# Designing a nanobody against a Rhodovibrio acyl carrier protein

The starting design was a 124-residue nanobody that used all three CDR loops to meet its target, an acyl carrier protein from Rhodovibrio.

Target sequence: MTTFEQVREVLASTLQLGDSVKTFTPETGLLDEIPEFDSMAVVNVVAGLEEHFDIVIDDEELTAEHFATLGSLTVFVDDKLTANAA

Starting nanobody: DVQLVESGGGLVHPGGSLRLSCAASGRTRSVFSMGWFRQAPGKDREFVAAISILRGPTYYADSVQGRFTISRDNDKNSVYLQMNSLKPEDTAVYYCAANETAIPRRRAELVDYWGRGTQVTVSS

Co-folded model of the target and the binder:
Amino acid sequence: MTTFEQVREVLASTLQLGDSVKTFTPETGLLDEIPEFDSMAVVNVVAGLEEHFDIVIDDEELTAEHFATLGSLTVFVDDKLTANAA
Amino acid sequence: DVQLVESGGGLVHPGGSLRLSCAASGRTRSVFSMGWFRQAPGKDREFVAAISILRGPTYYADSVQGRFTISRDNDKNSVYLQMNSLKPEDTAVYYCAANETAIPRRRAELVDYWGRGTQVTVSS
Repeated sequence: MTTFEQVREVLASTLQLGDSVKTFTPETGLLDEIPEFDSMAVVNVVAGLEEHFDIVIDDEELTAEHFATLGSLTVFVDDKLTANAA
Repeated sequence: DVQLVESGGGLVHPGGSLRLSCAASGRTRSVFSMGWFRQAPGKDREFVAAISILRGPTYYADSVQGRFTISRDNDKNSVYLQMNSLKPEDTAVYYCAANETAIPRRRAELVDYWGRGTQVTVSS
């Protein structure tokens, strides 16, 4: 599975969105478009990503831009995975 | 976008207390930290206090530690600054600041959104 597909699955499970995530694209908005994506959702999604990808995400790394779209969140995760492999 | 409105400023004698409020409106879901800066006449804006939304840590300038307390009301998208044991050196315009980063910006030039400011005067 691609990082995009995995991040999408984490969103589905964390926010209980079910199969509706299958229509998501890299342009799909998160903070601005998904009603379930409030400030508590940010906390829960971060925890879900940490568990799924076995990474640590510090508050120092996080900005709202990372949660603007599914694409921007995927890039953030890819960058973390690249940094850990190095 | 994001608007910040401060209130609660005023004139107080040394040793007194004031409580400042800042209410955020607009695209508030993108605000990951909020805080306060102040600017005395002829000086640069300086960091006072801030709070992060994710895990709740608070941050204070050394000059206000132990006298000022920052808090937030999640339901109202608001933060408060309780200022106790006020000194003449605390006299300034106090500005609400907000950032889209979870770690508050302690340098004024990195702040994403500013309020209009509220005057606090500590005088005999």

Residues are numbered sequentially along each chain, with no antibody numbering scheme. All structures here were computed, and each effect on binding is a prediction from the modelled interface rather than a measurement.

In CDR1, R27 and R29 addressed the target loop running from L31 to D38, while F32 lay against the target's V42, T63, A64 and F67. From CDR2, L54 rested on the target's V42, V43, D59 and L62, and R55 paired with D59. CDR3 residues E100 to I103 ran along the target stretch between D59 and A64. Each change was made to the current lead, initially this design, and judged against it.

## R27Y

R27Y produced much weaker predicted binding. In CDR1, R27 had formed a salt bridge with the target's D32, and with tyrosine there the nanobody had no reliable pose. A neutral phenol cannot make that ion pair, which probably accounts for the loss.

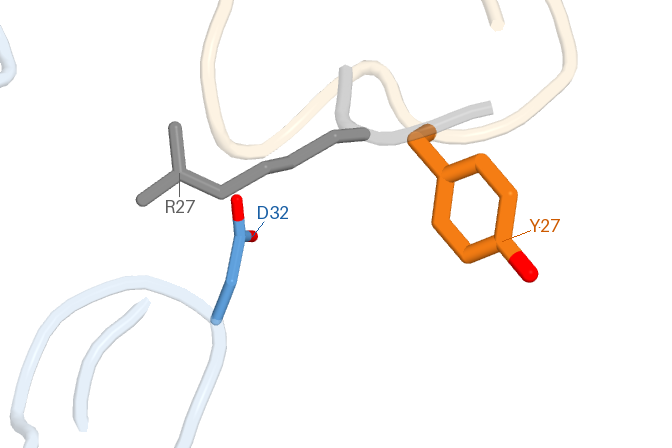
R27Y beside the target's D32, with the old side chain in gray, the new one in orange and target residues in blue. The close-ups each come from a single predicted structure, whose polar contacts are dashed; only those that persist from model to model count as bonds in the text.

## F32P

With F32P in place, modelled binding fell steeply. The CDR1 phenylalanine had covered the target's V42, T63, A64 and F67, whereas the proline variant could not be placed with confidence. Proline probably fitted this largely nonpolar patch poorly, and it may also have distorted the loop.

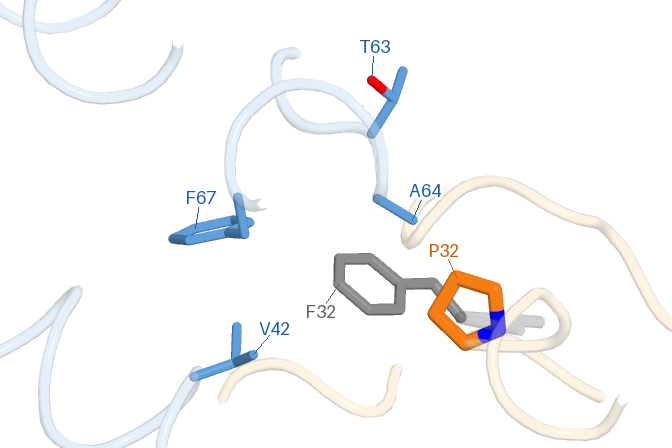
F32P with target residues V42, T63, A64 and F67.

## R29W

With R29W, predicted binding weakened greatly. R29 in CDR1 had hydrogen-bonded to the target backbone at L31, I34, P35 and F37 while lying against F37 and D38. The tryptophan variant had no convincing pose. A guanidinium group can donate to several carbonyls at once, an arrangement that an indole is unlikely to reproduce.

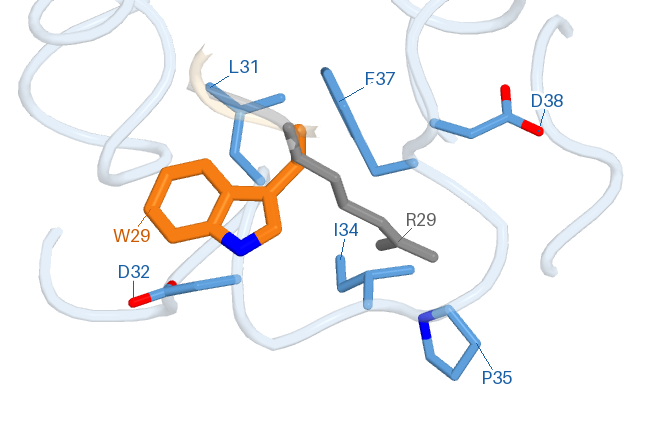
R29W at the target loop containing L31, D32, I34, P35, F37 and D38.

## R27S

The modelled interaction of the R27S variant lost a great deal of strength against the current lead. The salt bridge to the target's D32 was removed again, and again no dependable pose emerged. Since a small replacement fared like a large one, the missing charge and reach seemed a likelier cause than crowding.

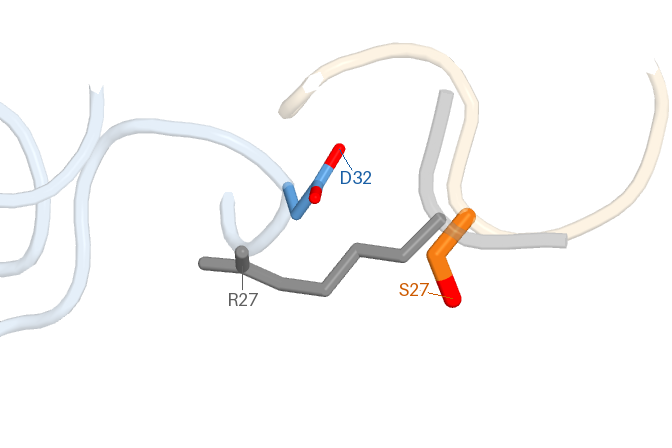
R27S next to the target's D32.

## T101S

What T101S produced was tighter predicted binding. In CDR3, T101 had packed against the target's T63, while serine only grazed L62 and T63. The new contacts appeared elsewhere: the nanobody's F32 reached the target's L62, and both S52 and the backbone of R55 hydrogen-bonded to D59. Removing a methyl group may have let the loops settle more closely. This design became the current lead.

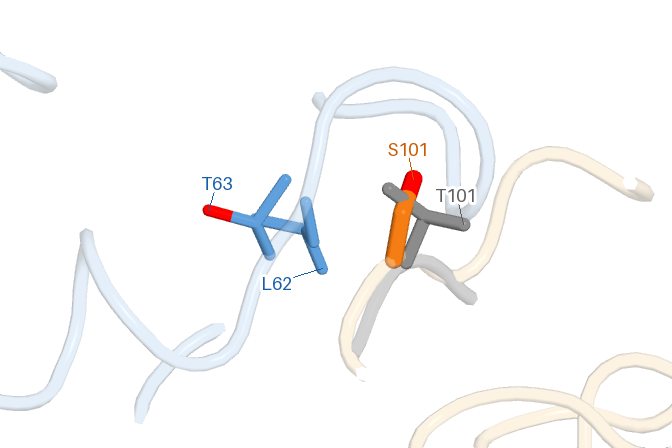
T101S alongside target residues L62 and T63.

## R55H

With R55H in place, computed binding dropped sharply. In the current lead, this CDR2 arginine formed salt bridges with the target's E50 and D59, hydrogen-bonded to the I57 backbone and packed against V43. Histidine kept contacts only with D59. Its neighbour L54 gained contacts with the target's V43, V46 and D59, but S52 lost its hydrogen bond to D59. A shorter, mostly neutral side chain apparently could not span the two acids.

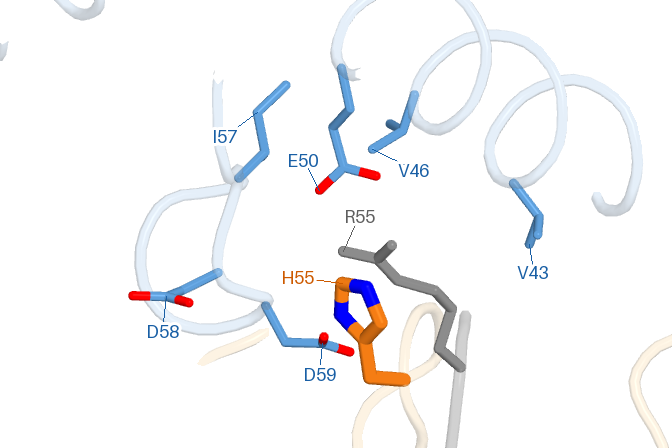
R55H among target residues V43, V46, E50, I57, D58 and D59.

## I53W

With I53W, binding was predicted to weaken severely. I53 in CDR2 had made no persistent contact with the target, yet the variant had no trustworthy pose. Lost contacts therefore did not explain the result, though the bulky indole may have disturbed the loop carrying L54 and R55.

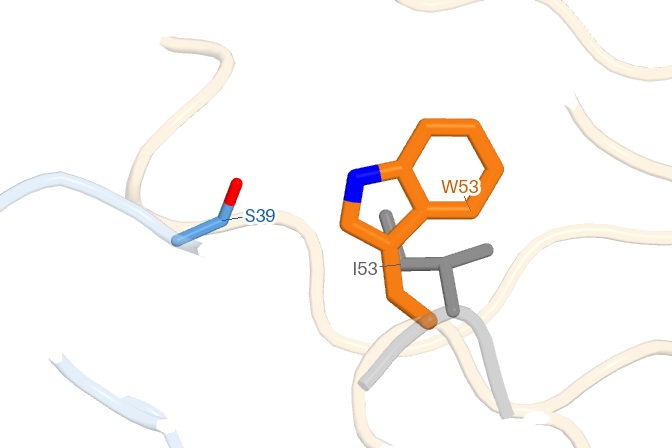
I53W shown with the target's S39.

## L54K

The predicted interaction of the L54K variant was far weaker than that of the current lead. The CDR2 leucine had rested on the target's V42 and L62, and lysine left the complex without a reliable arrangement. Although the target is acidic overall, this spot is hydrophobic, and burying a charge there would probably be costly.

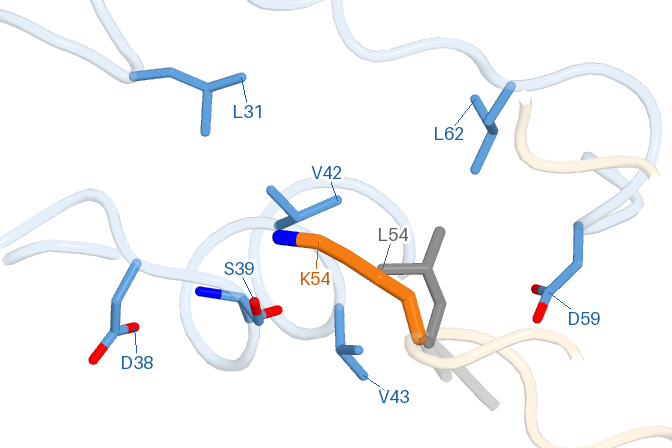
L54K, laid onto the earlier design's pose, near target residues V42, V43, D59 and L62.

## R55V

R55V produced much weaker modelled binding, with no convincing pose. Valine could supply neither arginine's salt bridges to the target's E50 and D59 nor its hydrogen bond to the I57 backbone. Together with R55H, this suggested that the position needed both length and positive charge.

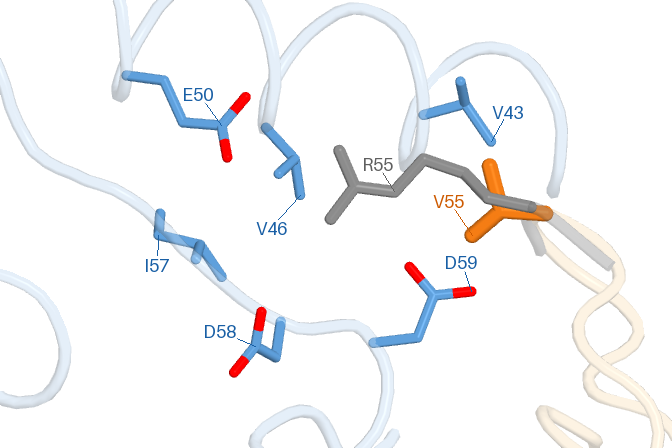
R55V, laid onto the earlier design's pose, near target residues E50, I57 and D59.

## E100W

With E100W in place, predicted binding fell a long way. E100 in CDR3 had made a backbone-to-backbone hydrogen bond with the target's A64, and tryptophan preserved it. The contacts gave no explanation for the decline, although an effect on the shape of CDR3 was possible.

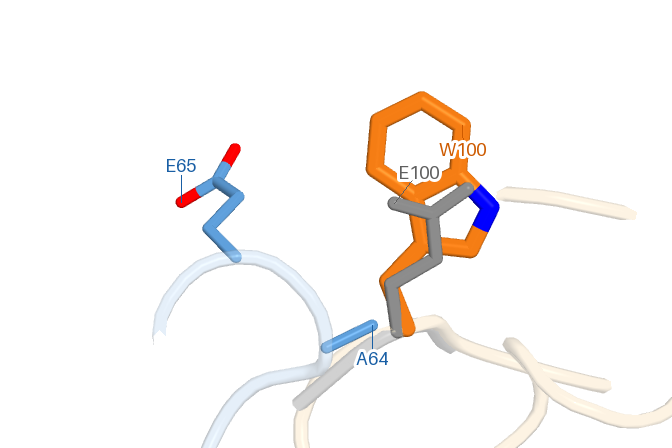
E100W beside target residues A64 and E65.

## R29E

With R29E, computed binding weakened drastically. Arginine's hydrogen bonds to the target backbone at L31, I34, P35 and F37 gave way to a complex with no dependable pose. Glutamate cannot donate to carbonyls, and it would bring negative charge near the target's D32 and D38. As with R29W, the loss of arginine's donors was the likely common cause.

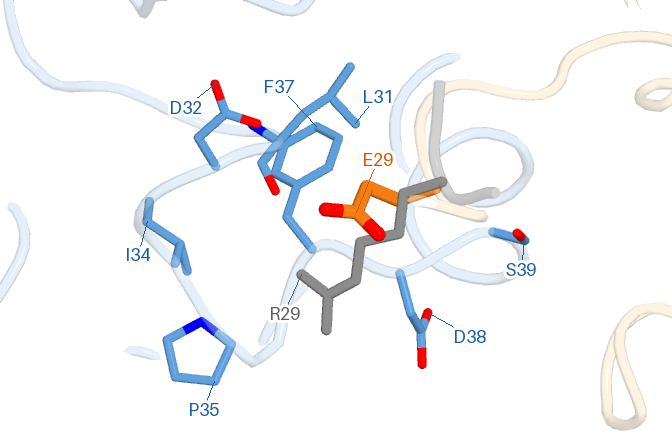
R29E at the target loop containing L31, D32, I34, P35, F37 and D38.

## S30W

The modelled interaction of the S30W variant gained strength over the current lead. S30 in CDR1 had only brushed the target's A64. Tryptophan spread across L31, D32, A64, E65 and A68 and hydrogen-bonded to D32, apparently filling unused surface between a target loop and a helix.

Elsewhere, the nanobody's L54 and I103 gained packing on the target's D59, while F32 lost L62, and R55 lost V43 and its backbone hydrogen bond to D59. The added surface seemed to outweigh those losses, and T101S+S30W became the current lead.

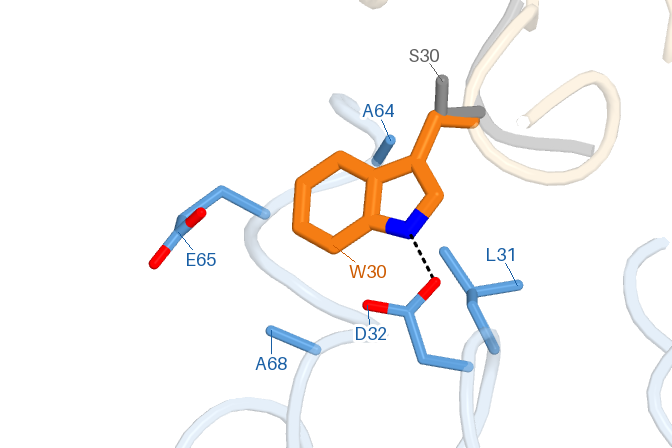
S30W with target residues L31, D32, A64, E65 and A68.

## I103S

What I103S produced was stronger predicted binding. The CDR3 isoleucine had lain against the target's D59 and E60, whereas serine touched only E60. Meanwhile the nanobody's F32 regained L62, S52 packed against D59, and R55 recovered its backbone hydrogen bond to D59. A small polar residue probably suited these acidic neighbours better than a branched hydrocarbon. The change was kept, making T101S+S30W+I103S the current lead.

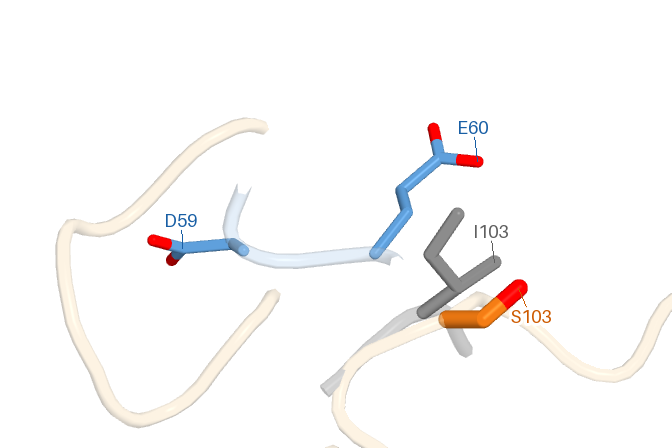
I103S beside target residues D59 and E60.

## A102I

With A102I in place, modelled binding fell markedly. A102 in CDR3 had packed against the target's D59 and made a backbone-to-backbone hydrogen bond with L62. Isoleucine touched both residues but lost that bond. The nanobody's S103 gained a hydrogen bond to E60, but S52 lost its bond to D59, F32 lost L62 and R29 lost its packing on F37. The larger side chain may have wedged the backbones apart.

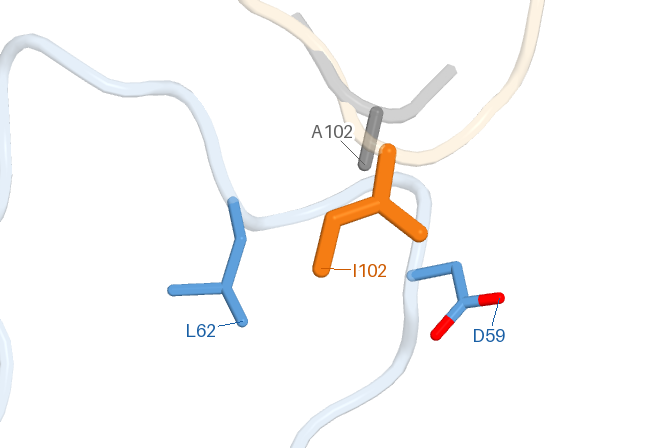
A102I with target residues D59 and L62.

## F32Y

With F32Y, predicted binding weakened substantially. Tyrosine touched the same target residues as phenylalanine, namely V42, L62, T63, A64 and F67, and the only contact lost was the packing of the nanobody's R29 on F37. That hardly explained so large a drop, but the added hydroxyl may have been poorly accommodated in a snug, nonpolar site.

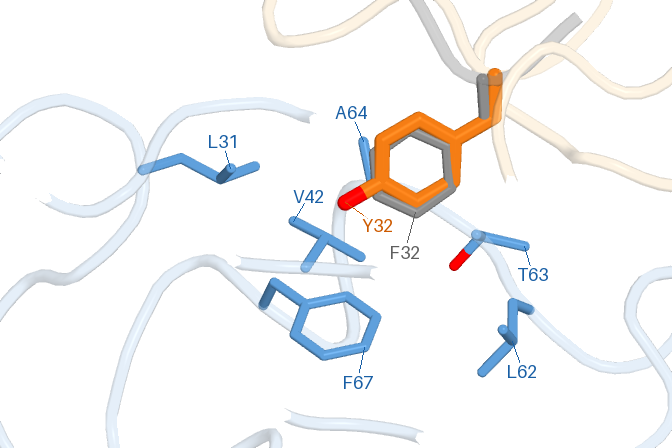
F32Y among target residues L31, V42, L62, T63, A64 and F67.

## Y59S

The computed interaction of the Y59S variant kept about the strength of the current lead. The nanobody's Y59, in CDR2, had packed against and hydrogen-bonded to the target's E60, while serine made no lasting contact. Those interactions apparently contributed little, perhaps because water could replace them. The change was not carried forward.

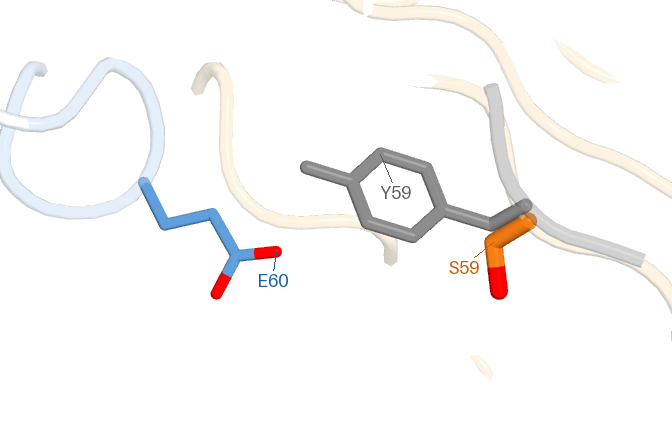
Y59S near the target's E60.

## F32W

F32W produced far weaker predicted binding. Tryptophan retained all of phenylalanine's target partners and added L31. However, the nanobody's R29 lost its packing on the target's D38, and S52 and P57 lost theirs on D59. The larger ring may have shifted the interface. Taken with proline and tyrosine, it suggested a site closely matched to phenylalanine.

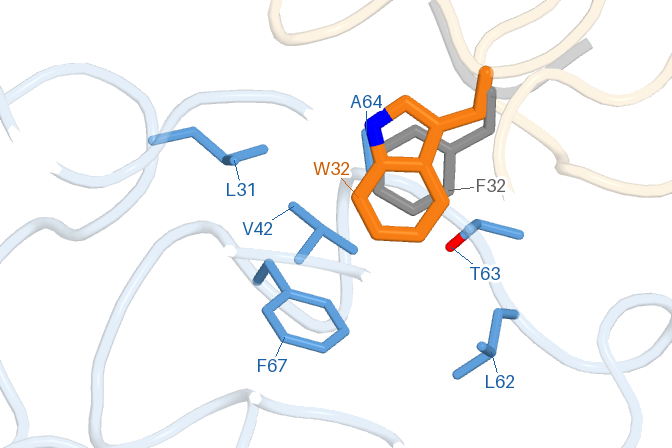
F32W among target residues L31, V42, L62, T63, A64 and F67.

## The final design

The best design was S30W+T101S+I103S. Its predicted binding was far stronger than that of the starting nanobody, and its interface was modelled with confidence.

Final nanobody: DVQLVESGGGLVHPGGSLRLSCAASGRTRWVFSMGWFRQAPGKDREFVAAISILRGPTYYADSVQGRFTISRDNDKNSVYLQMNSLKPEDTAVYYCAANESASPRRRAELVDYWGRGTQVTVSS

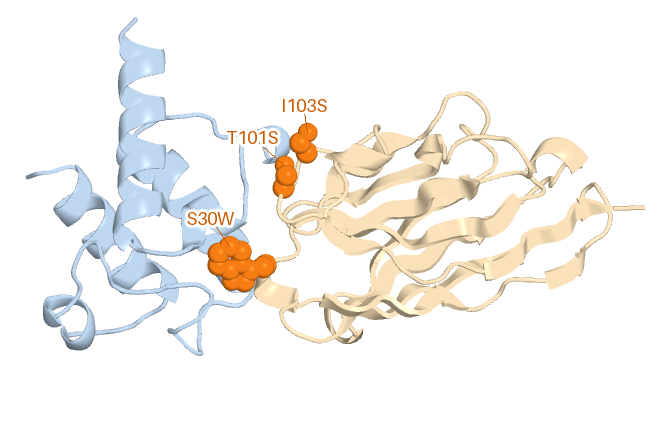
The final complex, with the target in pale blue, the nanobody in pale orange and the side chains that differ from the start as orange spheres.

## What this target wants from a binder

The predictions favored arginine at three binder positions: R27 paired with the target's D32, R29 bonding to the loop backbone between L31 and F37, and R55 spanning E50 and D59. Between these polar anchors, they favored F32 on the patch formed by V42, L62, T63, A64 and F67, with hydrophobic L54 on V42 and L62. There was room for a large aromatic at position 30, where tryptophan covered the target's L31, A64, E65 and A68 and hydrogen-bonded to D32.

Along CDR3, the predictions favored small side chains, with serine at 101 and 103 and alanine at 102, whose backbone bonded to the target's L62. The nanobody's Y59 appeared dispensable.

They argued against replacing the arginines, putting a charge at 54, substituting even a similar aromatic at 32, or adding bulk at 53, 100 or 102. Extra contacts alone did not guarantee stronger predicted binding, and a side chain that touched less could be favored when its neighbours fitted better.